A binder for prefoldin subunit beta from a Candidatus Aenigmatarchaeota archaeon faced a mixed chemical surface. Across the site's helices and strands, hydrophobic side chains lay among charged and polar ones, so covering the former meant also accommodating the latter.

Target sequence: MADESVEQEYLLLQQQLRNILIQKEALKLQIAEIDAALNELSRCEEENVYKLVGNVMIKKKKEEVEKELNEVKEDSQIRINSLESVEKDLIEKIKRIEEKLKSKVS

The starting design was a 63-residue minibinder of two helices joined by a loop: MSNEEIKAIIREQLEEVLQDLLVMAAPDGDPNEDARERFRKRMEKRVDRMMERVEKFLERMNQ

Here is the predicted structure of the unmutated complex.
Amino acid sequence: MADESVEQEYLLLQQQLRNILIQKEALKLQIAEIDAALNELSRCEEENVYKLVGNVMIKKKKEEVEKELNEVKEDSQIRINSLESVEKDLIEKIKRIEEKLKSKVS
Amino acid sequence: MSNEEIKAIIREQLEEVLQDLLVMAAPDGDPNEDARERFRKRMEKRVDRMMERVEKFLERMNQ
Repeated sequence: MADESVEQEYLLLQQQLRNILIQKEALKLQIAEIDAALNELSRCEEENVYKLVGNVMIKKKKEEVEKELNEVKEDSQIRINSLESVEKDLIEKIKRIEEKLKSKVS
Repeated sequence: MSNEEIKAIIREQLEEVLQDLLVMAAPDGDPNEDARERFRKRMEKRVDRMMERVEKFLERMNQ
């Protein structure tokens, strides 16, 4: 009974850590694509660019797009930092439970 | 949640982000159907490349 409850908590924490790591990886990929886009915009001499929304091309000022991309990047980095804090806490909890489970098996 | 379900969710999220990012390197003048198709193909290639990295990441997590 108590062993099954600890094992269930261990599995839950492992799933939570897995979800955190996946979210962090997706945000890192998003930032890499934002950086690639900002680099291409920095080489563009045009004042306006086009954004594809569905089948429609929308004209926007390059400076406005650069500002929007930087804001998304900042928000993504803040979220990554938050996820890293949760990741650290989950790793500590998992390690403590692993030691409990190892001790009880022996 | 299965790896296939996770990949589908991540792909949808990445497609939404890339639609916001396909504003770079616009051609001179108004874009035509060929320009739209080139942007769409570039987006698909970028999503596919990113999904390859997600797949490798998920494989490492299963070990």

All structures and changes in binding described here came from computer prediction, not laboratory measurement. Mutations always refer to the binder.

## Round 1: D30N, R46Y

Asp30, in the loop, hydrogen-bonded to target Tyr50, and Arg46, in the second helix, formed a salt bridge with target Glu33. On this prediction, D30N with R46Y would make binding weaker. The variant had no reliable placement on the target, and neither mutation could be blamed individually.

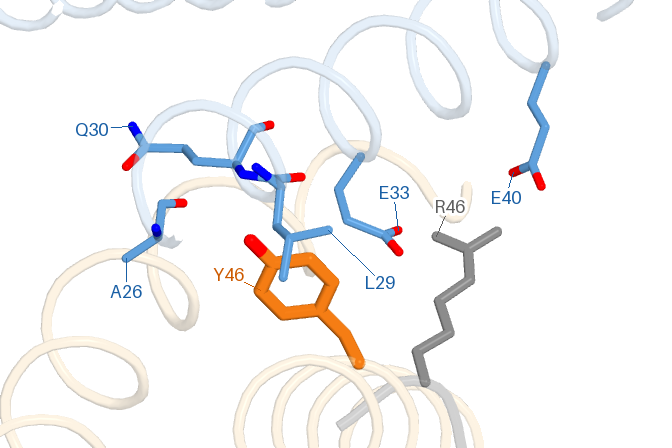
R46Y near target Leu29, Gln30 and Glu33, with the old side chain gray, the new one orange and target residues blue. These views use one predicted model apiece and draw its polar contacts as dashes; only those that persist from model to model count as bonds in the text.

## Round 2: R40F

Arg40, in the second helix, hydrogen-bonded to target Asn55. R40F left predicted binding about unchanged. The ring lay against target Leu52 instead, while binder Asp20 lost its salt bridge to target Lys51. New packing may have offset the lost polar contacts.

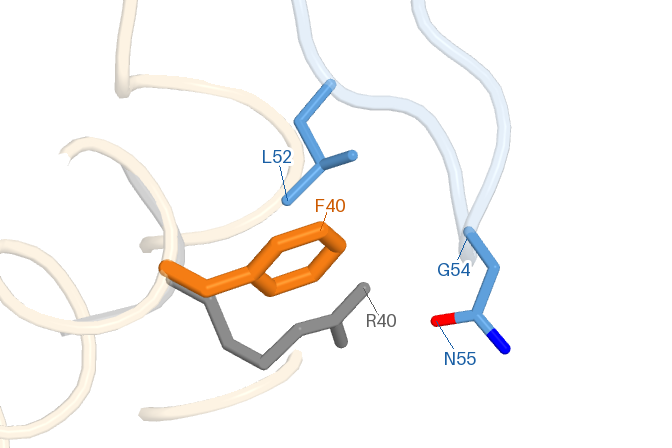
R40F with target Leu52, Gly54 and Asn55.

## Round 3: V17F

Val17, in the first helix, rested against target Gln30. The V17F variant outperformed the starting design in predicted binding and became the current lead. Phenylalanine kept that contact and also reached target Ile34, probably covering hydrophobic surface that valine was too short to bury.

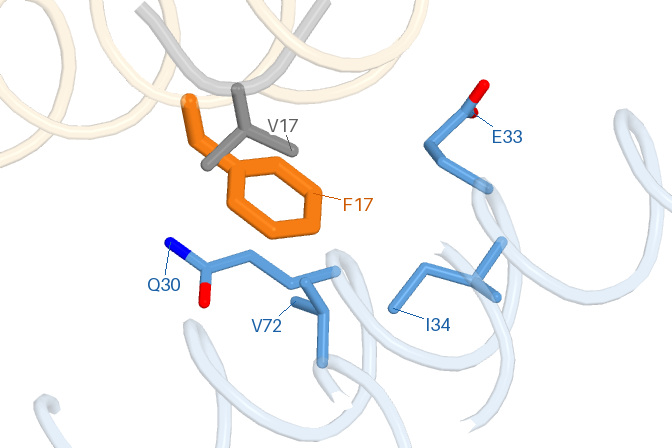
V17F with target Gln30, Glu33 and Ile34.

## Round 4: D20K

Asp20, late in the first helix, had a hydrogen bond involving the backbone with target Lys51. With D20K, computed binding stayed put. Lysine only grazed target Lys51, Leu69 and Val72, and tolerance of the charge reversal suggested that the acid contributed little.

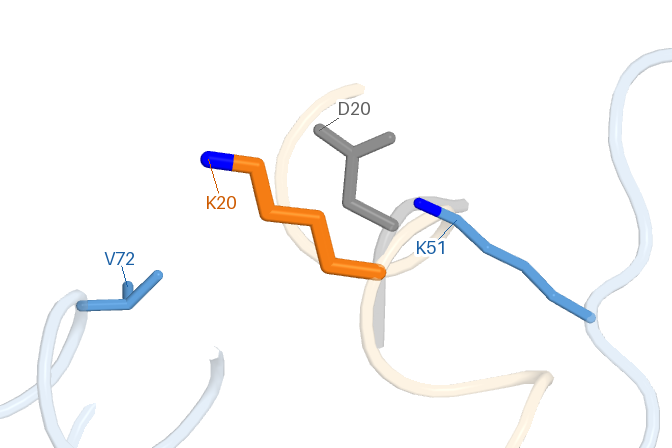
D20K with target Lys51 and Val72.

## Round 5: I10M, M24G, M50Y, L58K

Ile10 and Leu58, one on each helix, both touched target Ile22. Met24 in the loop shared a backbone hydrogen bond with target Tyr50 and touched target Met57, while Met50 in the second helix covered target Leu29 and Glu33. The four mutations made the modelled hold far looser, and no dependable complex emerged. Burying a lysine or loosening the loop with glycine could each have been costly, but the causes were not separated.

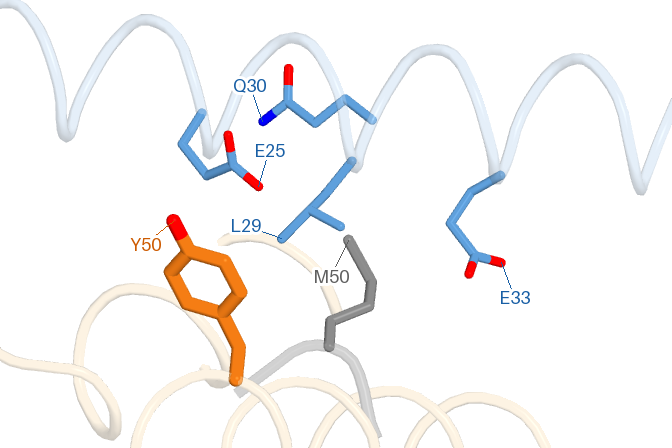
M50Y, laid onto the earlier design's pose, with target Leu29, Gln30 and Glu33.

## Round 6: R40Y

R40Y again replaced the arginine bonded to target Asn55. Predicted binding held steady against the current lead. Tyrosine both contacted target Leu52 and hydrogen-bonded to target Asn55, yet did no better than phenylalanine had, so the position appeared permissive.

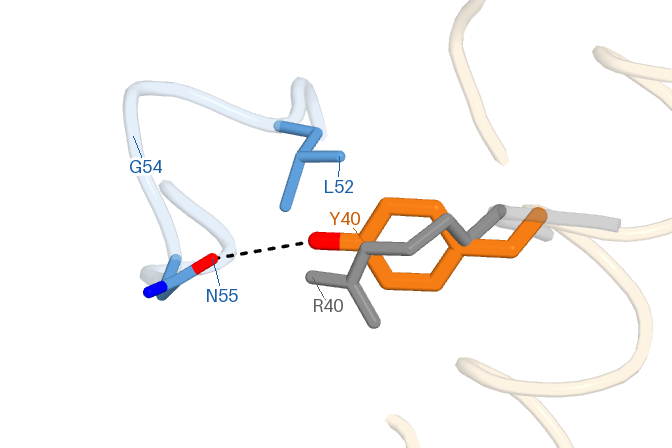
R40Y with target Leu52, Gly54 and Asn55.

## Round 7: Q19N, A26K, D30P, M50I

Gln19 of the first helix only brushed target Leu52. Ala26 and Asp30 in the loop both engaged target Tyr50, and Met50 touched target Leu29 and Glu33. Together, these mutations were expected to weaken binding. Asn19 stayed peripheral and Ile50 kept methionine's partners, but Lys26 and Pro30 made no lasting contact. Losing their hold on the tyrosine was a plausible cause.

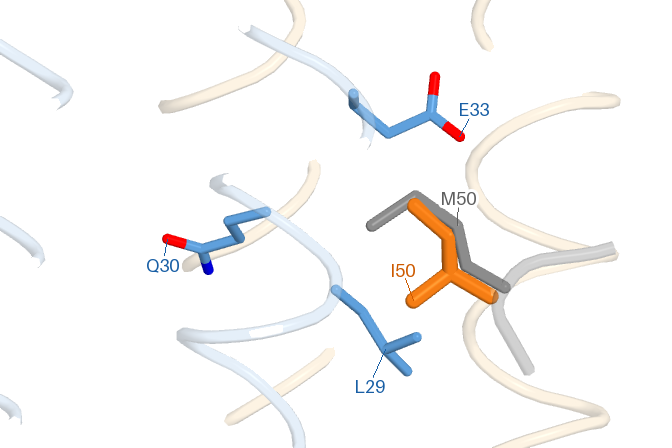
M50I with target Leu29, Gln30 and Glu33.

## Round 8: N3Q, F17L, F39L, R40Q

In the first helix, Asn3 hydrogen-bonded to target Arg18 and Phe17 covered target Gln30 and Ile34. In the second, Phe39 lay on target Leu52 and Met57, and Arg40 bonded to target Asn55. The combination weakened predicted binding. Leu39 kept its partners, but both glutamines lost the hydrogen bonds and Leu17 no longer reached target Ile34. Any of these losses might have mattered.

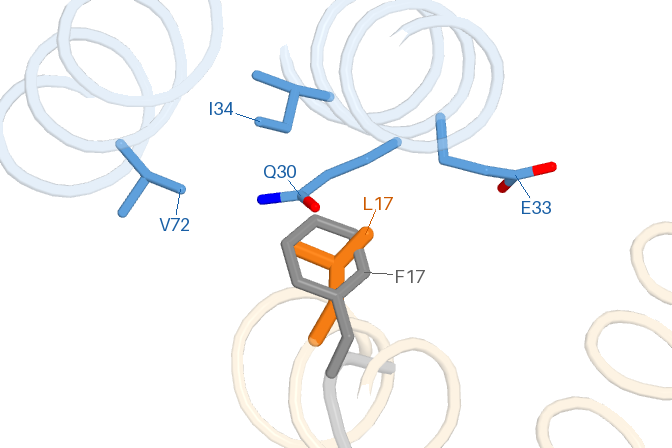
F17L with target Gln30, Glu33 and Ile34.

## Round 9: N3H, A26D, F39L, F57Y

This round changed Asn3, Ala26 and Phe39, which met target Arg18, Tyr50 and the Leu52–Met57 pair respectively. It also changed Phe57, whose ring extended from the second helix over target Leu21, Ile22 and Glu25. The variant underperformed the current lead in modelled binding. Leu39 and Tyr57 preserved their contacts, whereas His3 and Asp26 disengaged. As in round 7, a charged residue at position 26 may have fitted poorly beside the target's tyrosine.

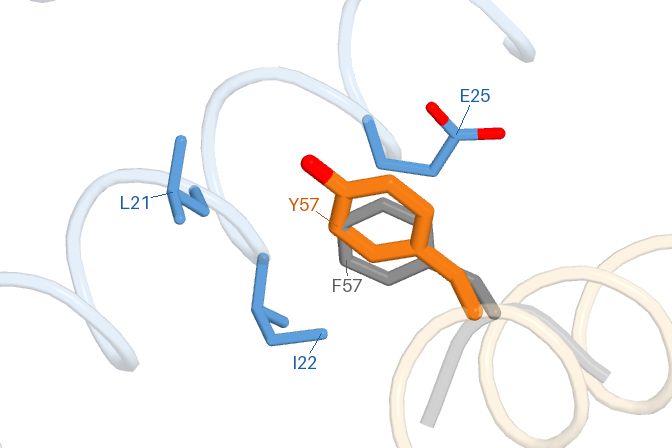
F57Y with target Leu21, Ile22 and Glu25.

## Round 10: F17L

F17L alone replaced the ring lying on target Gln30 and Ile34. Computed binding went down. Leucine touched both residues this time, although binder Leu18 lost target Glu33. Reaching the isoleucine was apparently not enough, and the broad aromatic face probably filled the space better than either aliphatic side chain.

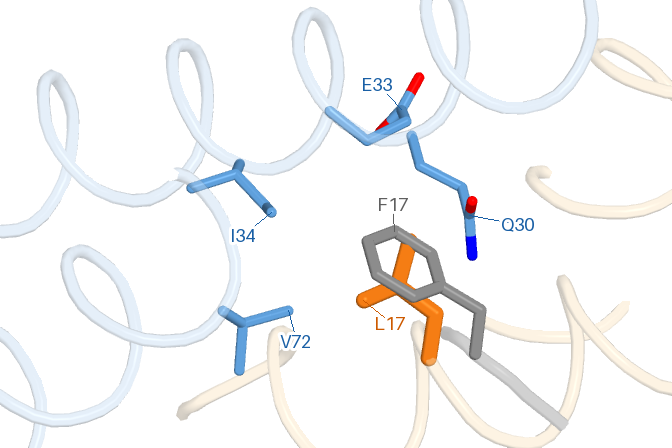
F17L with target Gln30, Ile34 and Val72.

## Round 11: F17V, D20R, P31E, M61Q

Phe17 covered target Gln30 and Ile34, and Asp20 bonded to target Lys51. Pro31 in the loop touched target Tyr50 and Met57, and Met61, late in the second helix, touched target Arg18, Leu21 and Ile22. With all four replaced, the predicted hold was far looser and the binder had no convincing position. F17V undid the gain of round 3, and polar residues at two packing positions probably added to the cost.

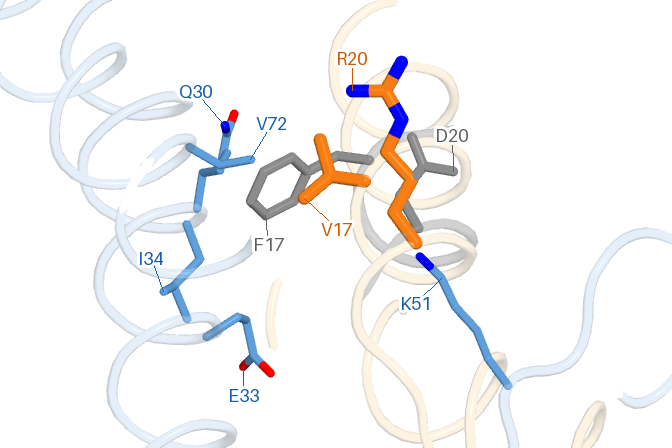
F17V and D20R with target Gln30, Ile34 and Lys51.

## Round 12: L21N

Leu21, at the end of the binder's first helix, touched target Ile34 and Leu69. With L21N, predicted binding improved, and the variant became the current lead. Asparagine retained only target Leu69, which did not itself explain the gain. The surrounding interface may have settled differently: binder Phe17, Pro27 and Phe39 picked up target Glu33, Tyr50 and Lys51 respectively, while binder Val23 and Met24 lost contacts.

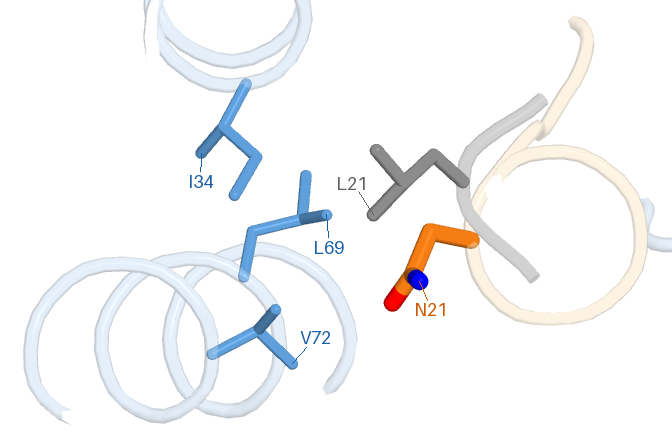
L21N with target Ile34, Leu69 and Val72.

## Round 13: A25P, R46A, E52D, M61L

Ala25 in the loop lay at the fringe of target Val49 and Tyr50. In the second helix, Arg46 paired with target Glu33, Glu52 had no regular partner, and Met61 touched target Arg18, Leu21 and Ile22. On this prediction, the four mutations would make binding stronger, and all were carried forward.

Pro25 nestled against target Glu40 and Cys44, and neighboring Ala26 gained a backbone hydrogen bond with target Asn48. Asp52 remained uninvolved, Leu61 kept only target Ile22, and Ala46 gave up the salt bridge, which was evidently dispensable here. Proline may have fixed the loop in a useful shape, though its share of the gain was not isolated.

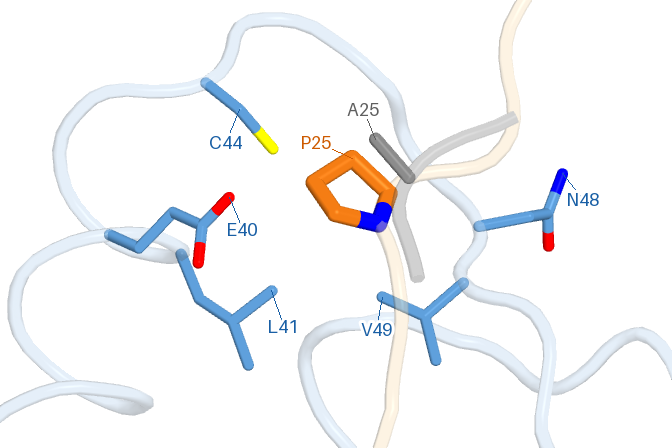
A25P with target Glu40, Cys44 and Asn48.

## Round 14: R53K

Arg53, in the second helix, leaned on target Leu29. R53K left modelled binding about unchanged. Lysine made the same contact, presumably through the hydrocarbon stretch that both side chains possess.

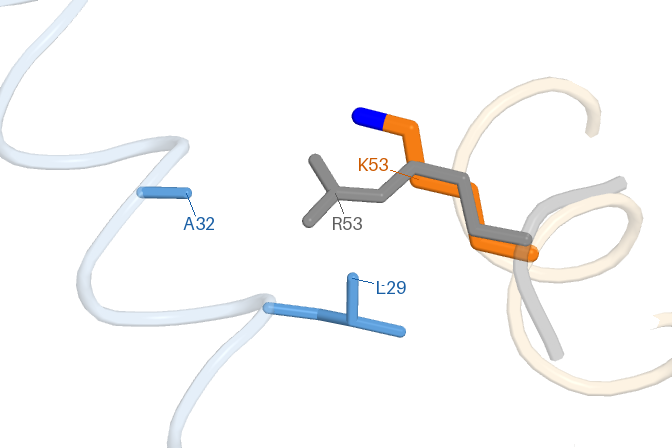
R53K with target Leu29 and Ala32.

## Round 15: L22F, R36E

Leu22 in the loop skimmed target Glu33, Tyr50 and Lys51, and Arg36 in the second helix rested on target Met57. The double variant outperformed the current lead in predicted binding and replaced it. Phe22 still touched the target only lightly and Glu36 kept target Met57, so the direct contacts explained little. The benefit may have been indirect, since binder Asp30 regained its hydrogen bond to target Tyr50 and binder Met43 reached target Leu52.

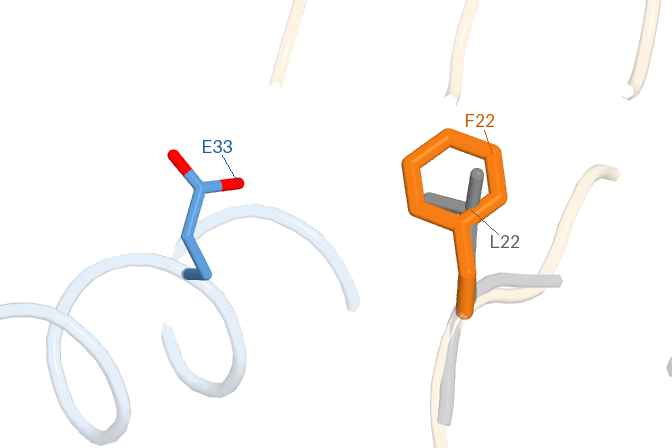
L22F with target Glu33.

## Round 16: F39V, N62M

Phe39 now spanned target Tyr50, Lys51, Leu52 and Met57, and Asn62, near the binder's C-terminus, hydrogen-bonded to target Arg18. Expected binding went down with the pair of mutations. Val39 reached only target Met57, and Met62 found no stable partner. Either the reduced coverage of the strands or the missing hydrogen bond could have been responsible.

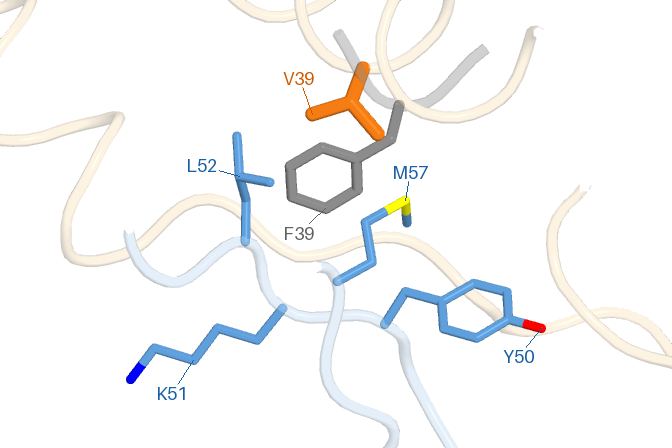
F39V with target Tyr50, Lys51, Leu52 and Met57.

## Round 17: P25H

Pro25 sat among target Glu40, Leu41, Cys44 and Glu46. P25H loosened the binder's modelled hold. Histidine kept only target Cys44, and the flanking binder residues Met24 and Ala26 also lost packing. Proline's compact ring and restricted backbone probably seated this whole stretch of loop.

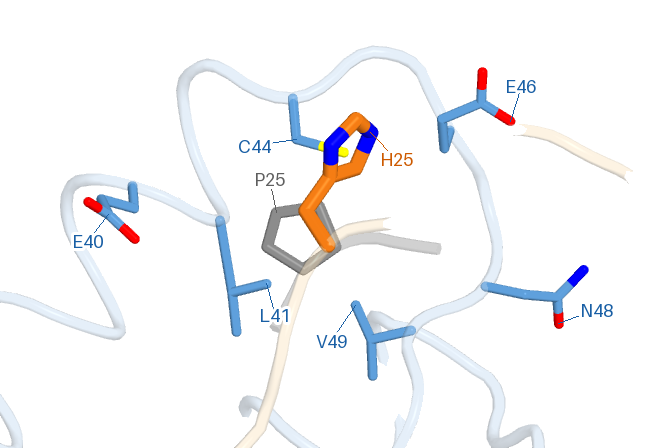
P25H with target Glu40, Leu41, Cys44 and Glu46.

## Round 18: L14F

Leu14, in the first helix, touched target Gln30. With L14F, predicted binding held steady against the current lead. The ring added target Leu29 and Glu33, but the hydrogen bonds from binder Asn3 and Asp30 disappeared, perhaps cancelling the gain.

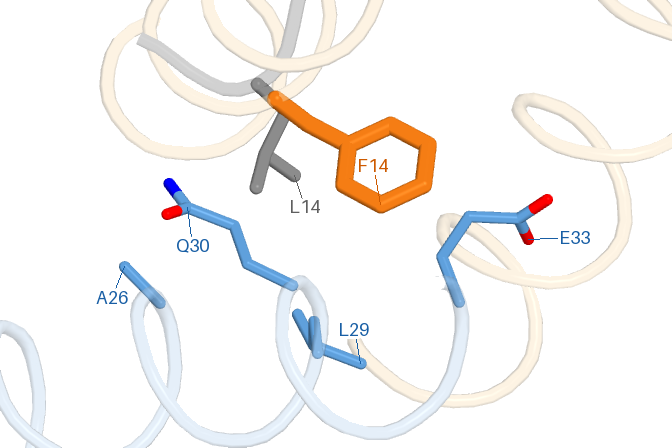
L14F with target Leu29, Gln30 and Glu33.

## The final design

The best design was that of round 15, carrying V17F, L21N, L22F, A25P, R36E, R46A, E52D and M61L. Its interface was confidently modelled, and its predicted binding was far stronger than the starting design's.

Final sequence: MSNEEIKAIIREQLEEFLQDNFVMPAPDGDPNEDAEERFRKRMEKAVDRMMDRVEKFLERLNQ

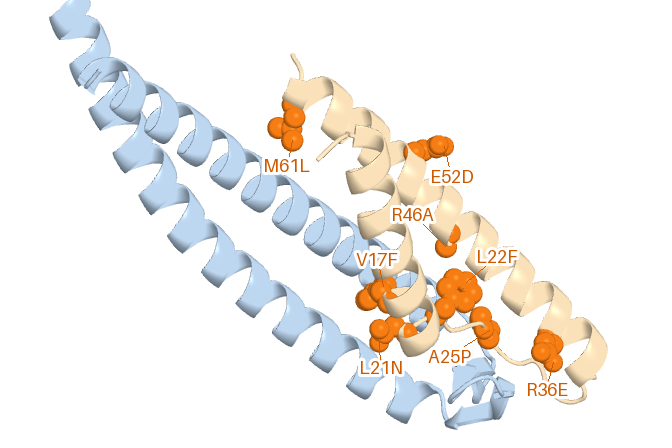
The final complex, with the target pale blue, the binder pale orange and side chains that differ from the start as orange spheres.

## What the target asked of a binder

Along the target's helix, the predictions favored an aromatic ring at binder position 17, over target Gln30, Glu33 and Ile34, and asparagine rather than leucine at binder position 21. Binder Ile6, Ile10, Phe57, Leu58 and Leu61 formed a hydrophobic cluster around target Ile22, with binder Asn3 and Asn62 hydrogen-bonding to target Arg18 nearby.

At the strands, they favored proline at binder position 25, small Ala26 beside it, and backbone hydrogen bonds from the loop to target Asn48 and Tyr50. Binder Asp30 also bonded to that tyrosine, and binder Phe39 spread across it and its neighbors. Binder positions 14, 20, 40 and 53 tolerated the replacements tested singly.

The clearest changes to avoid were a smaller aliphatic residue at position 17 and histidine at 25. Charge at 26, a smaller residue at 39, loss of Asp30 or the terminal asparagines, and polar residues in the hydrophobic cluster were also suspect, although each was tested only alongside other mutations.